Side-chain changes in a minibinder against ATP phosphoribosyltransferase

The target was ATP phosphoribosyltransferase from Serpula lacrymans var. lacrymans.

Target sequence: MAEDNCSLASDPESRFKLIFLTPKSSTQDILQYLLKKFPRELGSISPQKHSAFITSGMDQYTPGPEANPTIGAPGVEERVDENKVEMVVNGGVEVLRRAVNELKLVHPYEEVGYEVYRLECTS

Starting binder sequence: RLPLWEARVEREGDGVTVYVELRPADGVISLEKIEHIAAILAIRIGGDPDRLRDVKVRHRDASPERLEEIRELLRSSIRSTLAELEEEARR

All structures and binding outcomes described here were predicted by computation, not measured.

In the first variant, p.Glu32Lys/p.His36Asp, the predicted grip on the target loosened. Both positions lay in the binder's first helix. Glu32 had rested against target Leu105, while His36 had hydrogen-bonded to target Tyr33 and Glu102 and touched Tyr33, Leu105 and Val106. The variant could not be placed reliably on the target. An aspartate may have been repelled by target Glu102, but neither change could be blamed individually, and the starting design remained the running best.

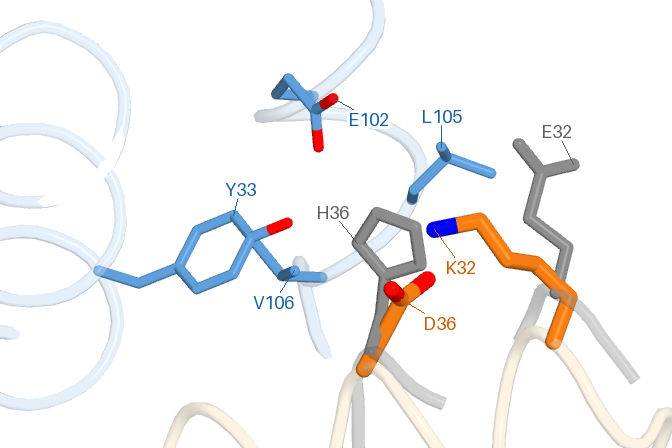
The p.Glu32Lys/p.His36Asp changes beside target Tyr33, Glu102, Leu105 and Val106, with old side chains in gray, new ones in orange and target residues in blue. These views use one predicted model apiece and draw its polar contacts as dashes; some don't hold up in repeat predictions, and the text doesn't count them.

The p.Leu4Met/p.Lys33Arg variant was expected to bind more tightly than the running best. In the binder's N-terminal loop, Met4 kept the leucine's backbone hydrogen bond to target Pro108 and its contacts with Tyr109 and Glu110. In the first helix, Lys33 had donated hydrogen bonds to the backbone of target Leu105 and His107, and Arg33, with its broader guanidinium group, also reached that of Lys104. The gain could have come from either change, and both were carried forward.

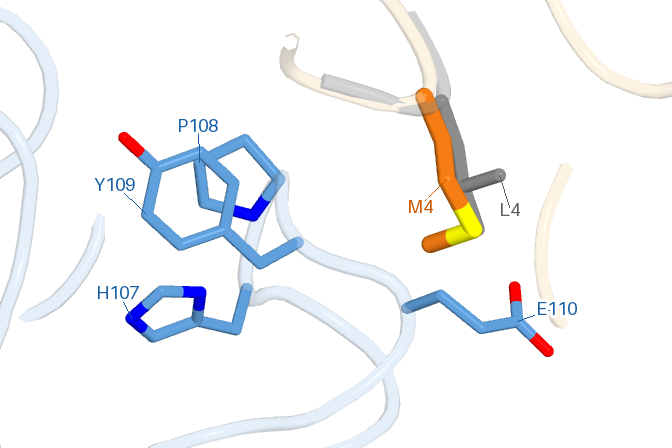
The p.Leu4Met change with target His107, Pro108, Tyr109 and Glu110.

Basically, p.Arg33Gln pushed predicted binding sharply downward. Binder Arg33 had lain against target Leu105 and bonded to the backbone of Lys104, Leu105 and His107, whereas the glutamine made no lasting contact. Glutamine can donate hydrogen bonds too, but it is shorter and uncharged, so these backbone carbonyls probably called for reach, positive charge or both. Arginine stayed.

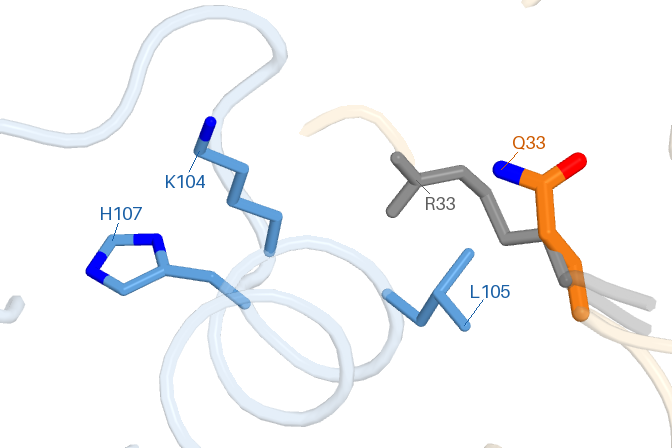
The p.Arg33Gln change with target Lys104, Leu105 and His107.

The modelled grip of the p.Met4Val variant loosened. Binder Val4 preserved the backbone bond to target Pro108 and the contact with Glu110, but no longer reached Tyr109. Elsewhere, binder Arg33 lost its bond to target Lys104, and binder Ile40 came against target Tyr33. The short, branched valine may have covered this target loop less well, although the shifts elsewhere left the cause uncertain. Methionine was retained.

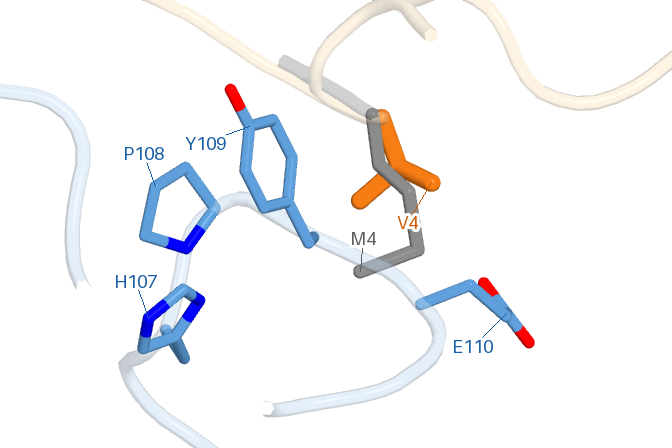
The p.Met4Val change with target His107, Pro108, Tyr109 and Glu110.

The p.Ala39Glu variant was predicted to bind less tightly than the running best. Ala39, in the binder's first helix, had touched target Tyr33. Glutamate kept that contact and added a salt bridge to target Lys37, while binder Ile40 also met target Tyr33. These gains did not explain the loss. Possibly the salt bridge failed to repay the cost of stripping water from a carboxylate beside an aromatic ring. The change was dropped.

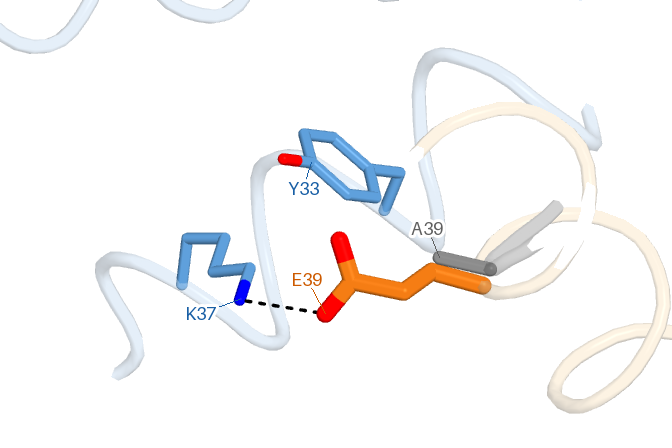
The p.Ala39Glu change with target Tyr33 and Lys37.

In essence, p.Leu2Ile moved computed binding downward. In the binder's N-terminal loop, Leu2 had leaned on target Ile71, and the isoleucine lay against Thr70 instead. Branching closer to the backbone may have steered the side chain toward a less hydrophobic partner, though such a small shift between loops was thin evidence. Leucine remained.

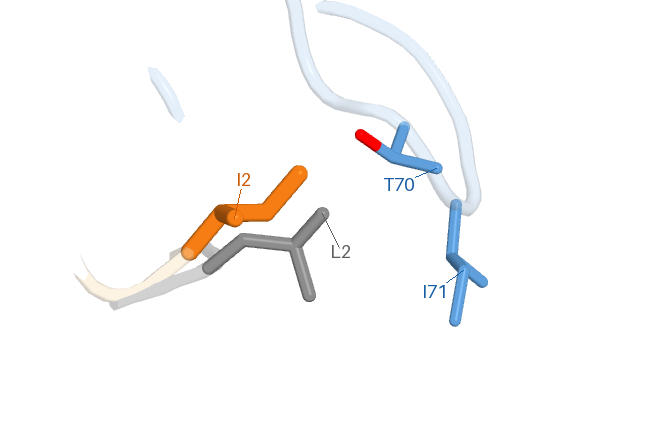
The p.Leu2Ile change with target Thr70 and Ile71.

With p.Trp5Phe, the predicted grip tightened. Trp5, on the binder's first strand, had only grazed target Val106, His107 and Pro108, whereas phenylalanine settled against Pro108. Aromatic faces pair well with proline rings, and the smaller ring plausibly fitted where the bulky indole could not. This variant became the running best.

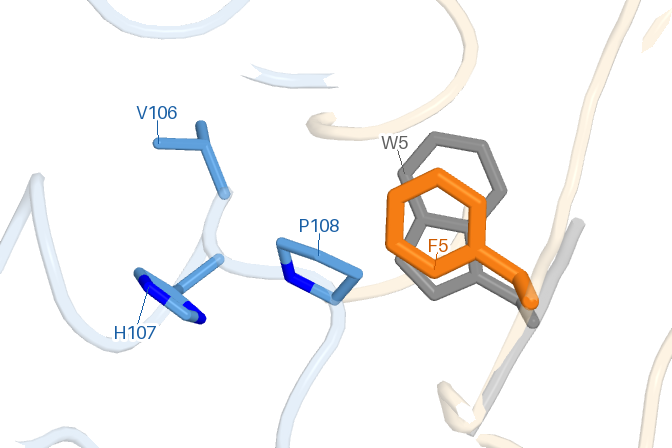
The p.Trp5Phe change with target Val106, His107 and Pro108.

The p.Phe5Met variant was expected to bind far less tightly than the running best. Where binder Phe5 had rested on target Pro108, methionine gave no dependable model of the complex. Hydrophobic character alone seemed insufficient here, perhaps because a flexible chain could not stand in for a flat, rigid ring. Phenylalanine was kept.

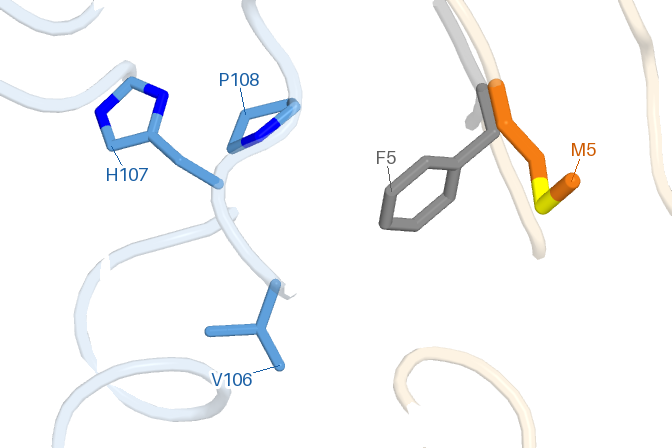
The p.Phe5Met change with target Val106, His107 and Pro108.

Put simply, p.Phe5Asp drove predicted binding steeply downward. The ring that had met target Pro108 gave way to a small, charged group, and the binder's position on the target became uncertain. Aspartate offers little nonpolar surface and is poorly suited to strands, so it may have harmed both the contact and the binder's local structure. It was not adopted.

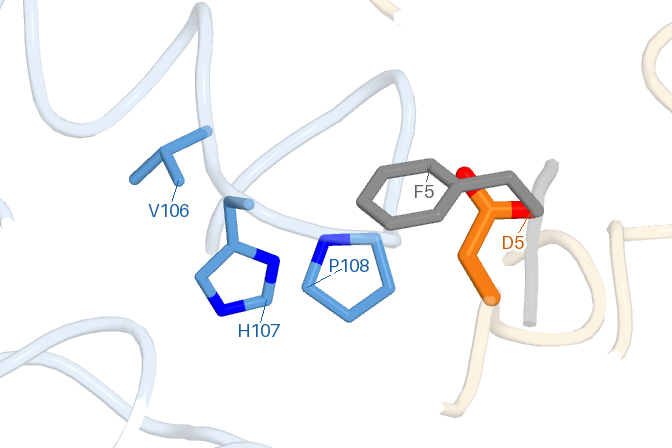
The p.Phe5Asp change with target Val106, His107 and Pro108.

The computed grip of the p.Arg33Glu variant loosened greatly. Binder Arg33 had donated hydrogen bonds to the backbone of target Leu105 and His107, and with glutamate no trustworthy bound arrangement emerged. A carboxylate cannot donate such bonds and would have faced the partial negative charges of the carbonyl oxygens. Like the glutamine result, this suggested a need for a long, positive side chain, and arginine was retained.

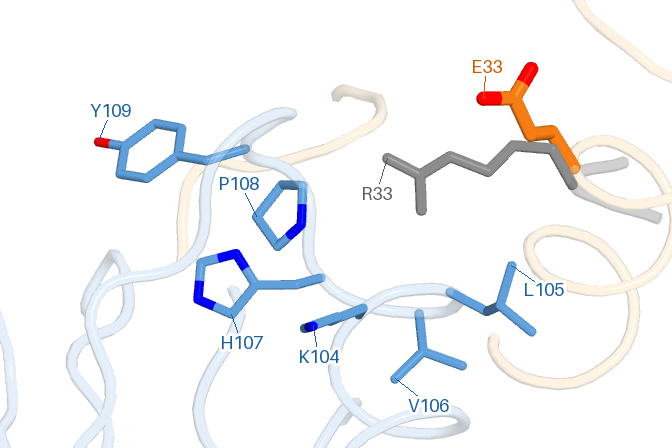
The p.Arg33Glu variant laid onto the earlier design's pose, with target Lys104, Leu105, Val106, His107, Pro108 and Tyr109.

The p.Glu32Lys variant, this time with no accompanying change, was predicted to bind less tightly than the running best. Glutamate and lysine both lay against target Leu105, so the contacts did not account for the difference. Reversing the charge may have disturbed longer-range attraction or the binder's own helix. The binder kept Glu32.

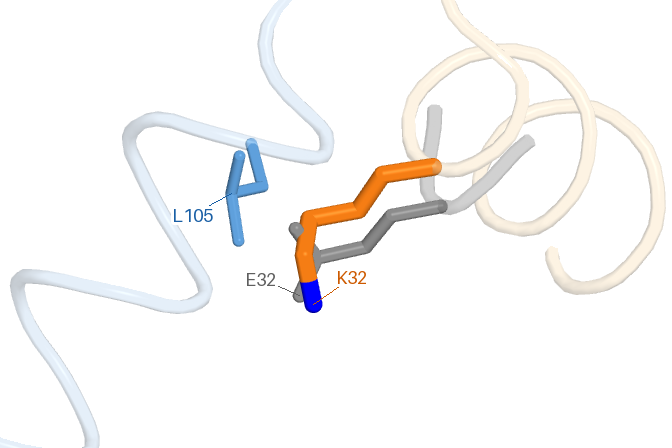
The p.Glu32Lys change with target Leu105.

Basically, p.Ile40Met pushed predicted binding upward. From the binder's first helix, Ile40 had touched target Asp29 and Val106, and methionine extended that contact to Ile30 and Tyr33. Its longer, unbranched chain probably fitted better between these helical parts of the target. Binder Phe5 also gained contact with target Val106 and His107, while binder His36 lost its hydrogen bond to target Tyr33 and its packing against Tyr33 and Val106. The exchange was favorable overall, and Met40 was carried forward.

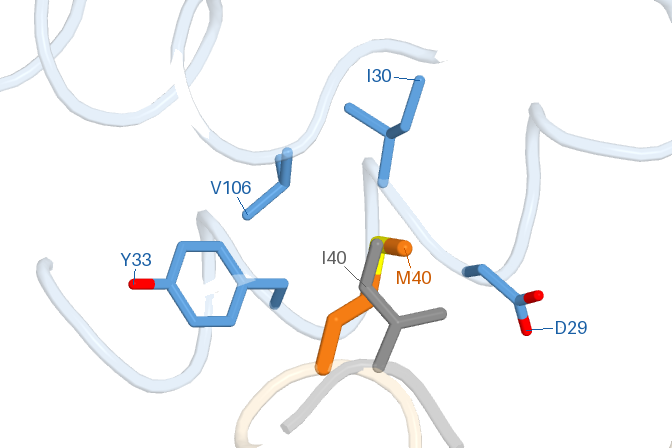
The p.Ile40Met change with target Asp29, Ile30, Tyr33 and Val106.

The modelled grip of the p.Phe5Val variant slackened severely. Binder Phe5 by now spanned target Val106, His107 and Pro108, and with valine no convincing complex was found. Valine is hydrophobic and well suited to strands, so the result pointed to the missing aromatic ring as the likely cause. The running best was unchanged.

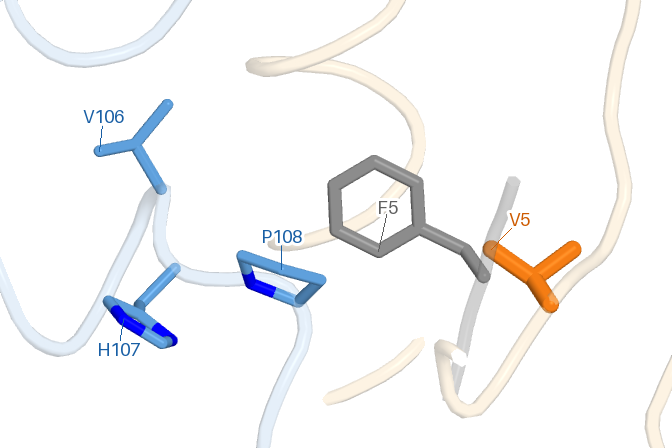
The p.Phe5Val change with target Val106, His107 and Pro108.

The p.Pro3Gln/p.Met4Ile variant was expected to bind about as well as the running best. Binder Gln3 kept the proline's contacts with target Pro108 and Tyr109 and added a backbone hydrogen bond to Thr70. Binder Ile4 held on to target Pro108 and Glu110 but, like valine earlier, lost Tyr109. Binder Leu2 left target Thr70 and formed a backbone bond with Glu110. The new bonds may have offset the lost packing, and neither change was kept.

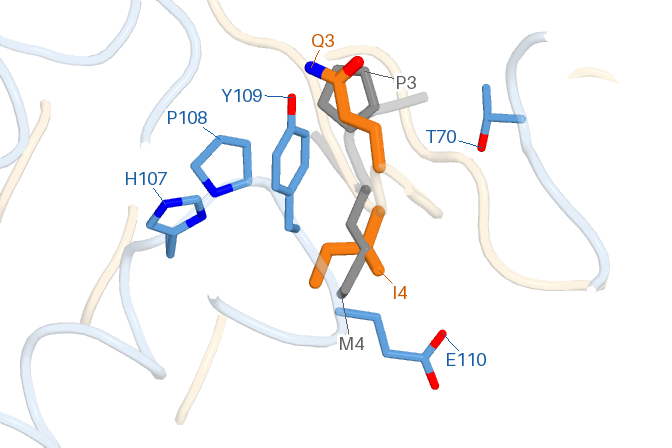
The p.Pro3Gln/p.Met4Ile changes with target Thr70, His107, Pro108, Tyr109 and Glu110.

In effect, p.Tyr19Ile/p.Arg33Lys moved predicted binding neither up nor down. Position 19, on the binder's second strand, had no persistent contact with the target as either residue. Binder Lys33 reproduced the arginine's bonds to the backbone of target Lys104, Leu105 and His107 and its packing against Leu105. Either long, positive side chain therefore seemed able to serve, which cautioned against crediting arginine alone for the earlier paired gain. The running best kept Tyr19 and Arg33.

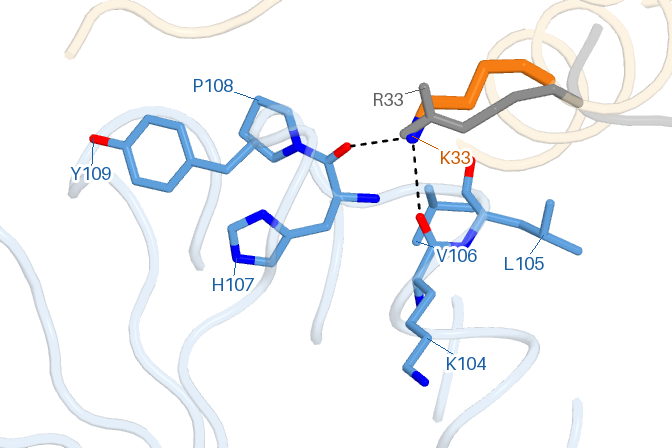
The p.Arg33Lys change with target Lys104, Leu105, Val106, His107, Pro108 and Tyr109.

The predicted grip of the p.His36Arg variant neither tightened nor loosened. Binder His36 had by this stage only its contact with target Leu105. Arginine kept it and reached target Glu102 to form a salt bridge, but also brought its charge close to target Lys37. Attraction and repulsion may have roughly cancelled, and histidine stayed.

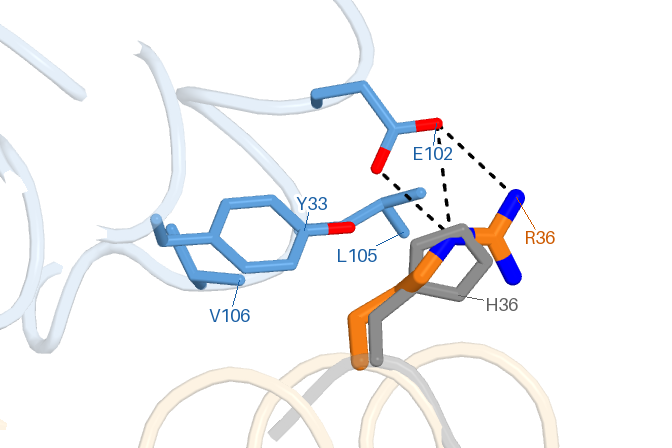
The p.His36Arg change with target Tyr33, Glu102, Leu105 and Val106.

The p.Pro3Ile/p.Phe5Tyr variant was computed to bind about as tightly as the running best. Binder Tyr5 preserved the ring's contacts with target Val106, His107 and Pro108 and added a hydrogen bond to the Val106 backbone. Binder Ile3 kept target Tyr109 but traded Pro108 for Thr70 and Ile71, with a backbone hydrogen bond to Thr70. Further backbone bonds joined binder Arg1 to target Thr70 and Ile71, and binder Leu2 to target Glu110, while binder Arg33 lost its bond to target Leu105. Tyrosine appeared tolerable, at least in this pairing, but the added bonds brought no net benefit and the pair was set aside.

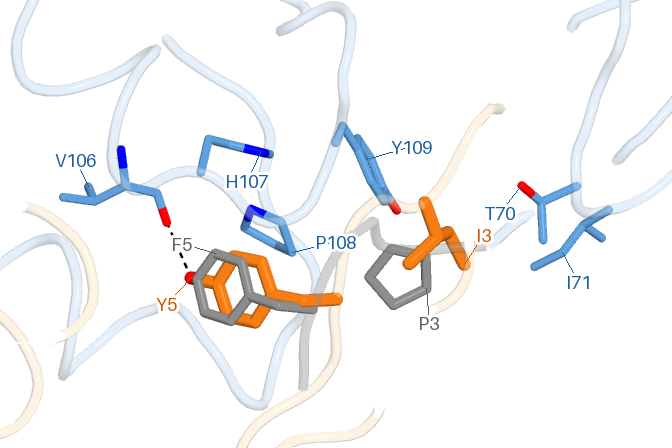
The p.Pro3Ile/p.Phe5Tyr changes with target Thr70, Ile71, Val106, His107, Pro108 and Tyr109.

In short, p.Met40Tyr sent predicted binding far downward. Binder Met40 had nestled among target Asp29, Ile30, Tyr33 and Val106, and with tyrosine the binder found no well-defined seat. A site that had accepted isoleucine and preferred methionine probably lacked room for a rigid ring with a polar tip. Methionine remained.

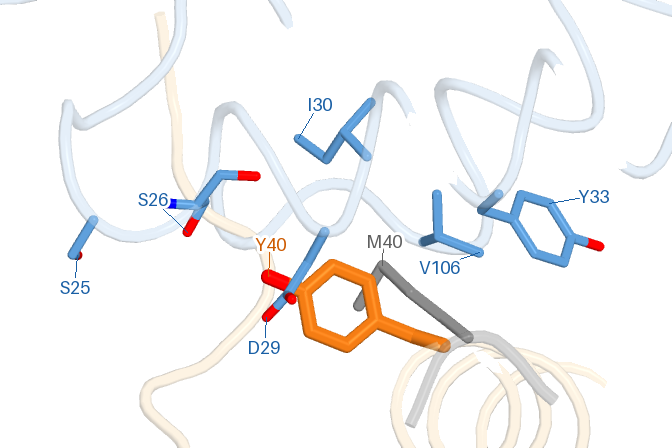
The p.Met40Tyr variant laid onto the earlier design's pose, with target Ser25, Ser26, Asp29, Ile30, Tyr33 and Val106.

With p.Ala39Phe, the modelled grip loosened. Binder Ala39 had only brushed target Tyr33, whereas phenylalanine pressed against Tyr33, Lys36 and Lys37. Meanwhile, binder Glu32 lost its contact with target Leu105. Since glutamate at position 39 had also added contact yet fared worse, a larger side chain here may have nudged the helix out of its preferred position. Alanine was retained.

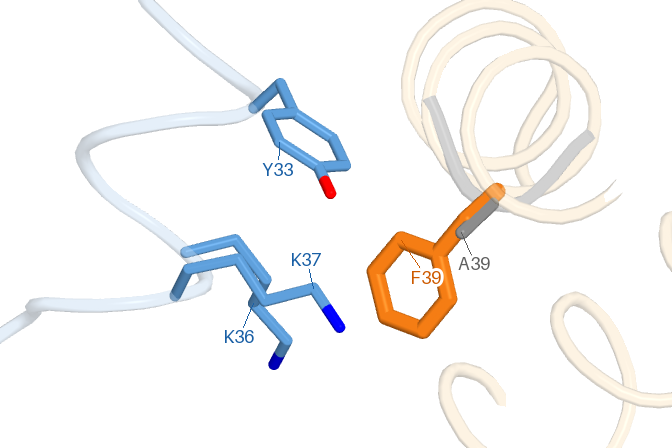
The p.Ala39Phe change with target Tyr33, Lys36 and Lys37.

The best design overall was thus p.Leu4Met/p.Trp5Phe/p.Lys33Arg/p.Ile40Met. It was predicted to bind far better than the starting design, and its interface was modelled with confidence.

Final binder sequence: RLPMFEARVEREGDGVTVYVELRPADGVISLERIEHIAAMLAIRIGGDPDRLRDVKVRHRDASPERLEEIRELLRSSIRSTLAELEEEARR

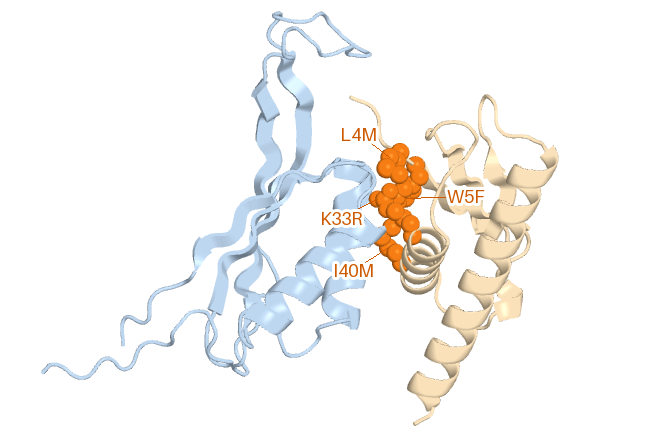
The whole final complex, with the target in pale blue, the binder in pale orange and the side chains that differ from the start as orange spheres.

Taken together, the predictions favored a binder that held the target's Lys104 to Glu110 segment while covering the helix around target Tyr33. Binder positions 5, 33 and 40 were the most sensitive of those tested. Position 5 did best with a single aromatic ring against target Val106, His107 and Pro108, either phenylalanine or possibly tyrosine. Position 33 called for a long, positive hydrogen-bond donor, arginine or lysine, facing the target's backbone carbonyls. Position 40 favored flexible, hydrophobic methionine against target Asp29, Ile30, Tyr33 and Val106.

Around these, the predictions supported keeping binder Leu2, Glu32 and a small Ala39, along with Met4, whose backbone bonded to target Pro108. Binder position 36 accepted histidine or arginine. The final model also held salt bridges from binder Arg1 to target Asp59 and Glu82, from binder Arg44 to target Asp29 and from binder Glu88 to target Lys36, and binder Ile43 lay against target Gln32, Tyr33 and Lys36, but no variant tested their worth.

The predictions most strongly disfavored non-aromatic residues at binder position 5, glutamine or glutamate at 33 and tyrosine at 40. They also disfavored isoleucine at 2, valine at 4, lysine at 32 and larger residues at 39. Added contacts alone did not reliably improve predicted binding, which seemed to depend more on matching each side chain's shape and charge to its site.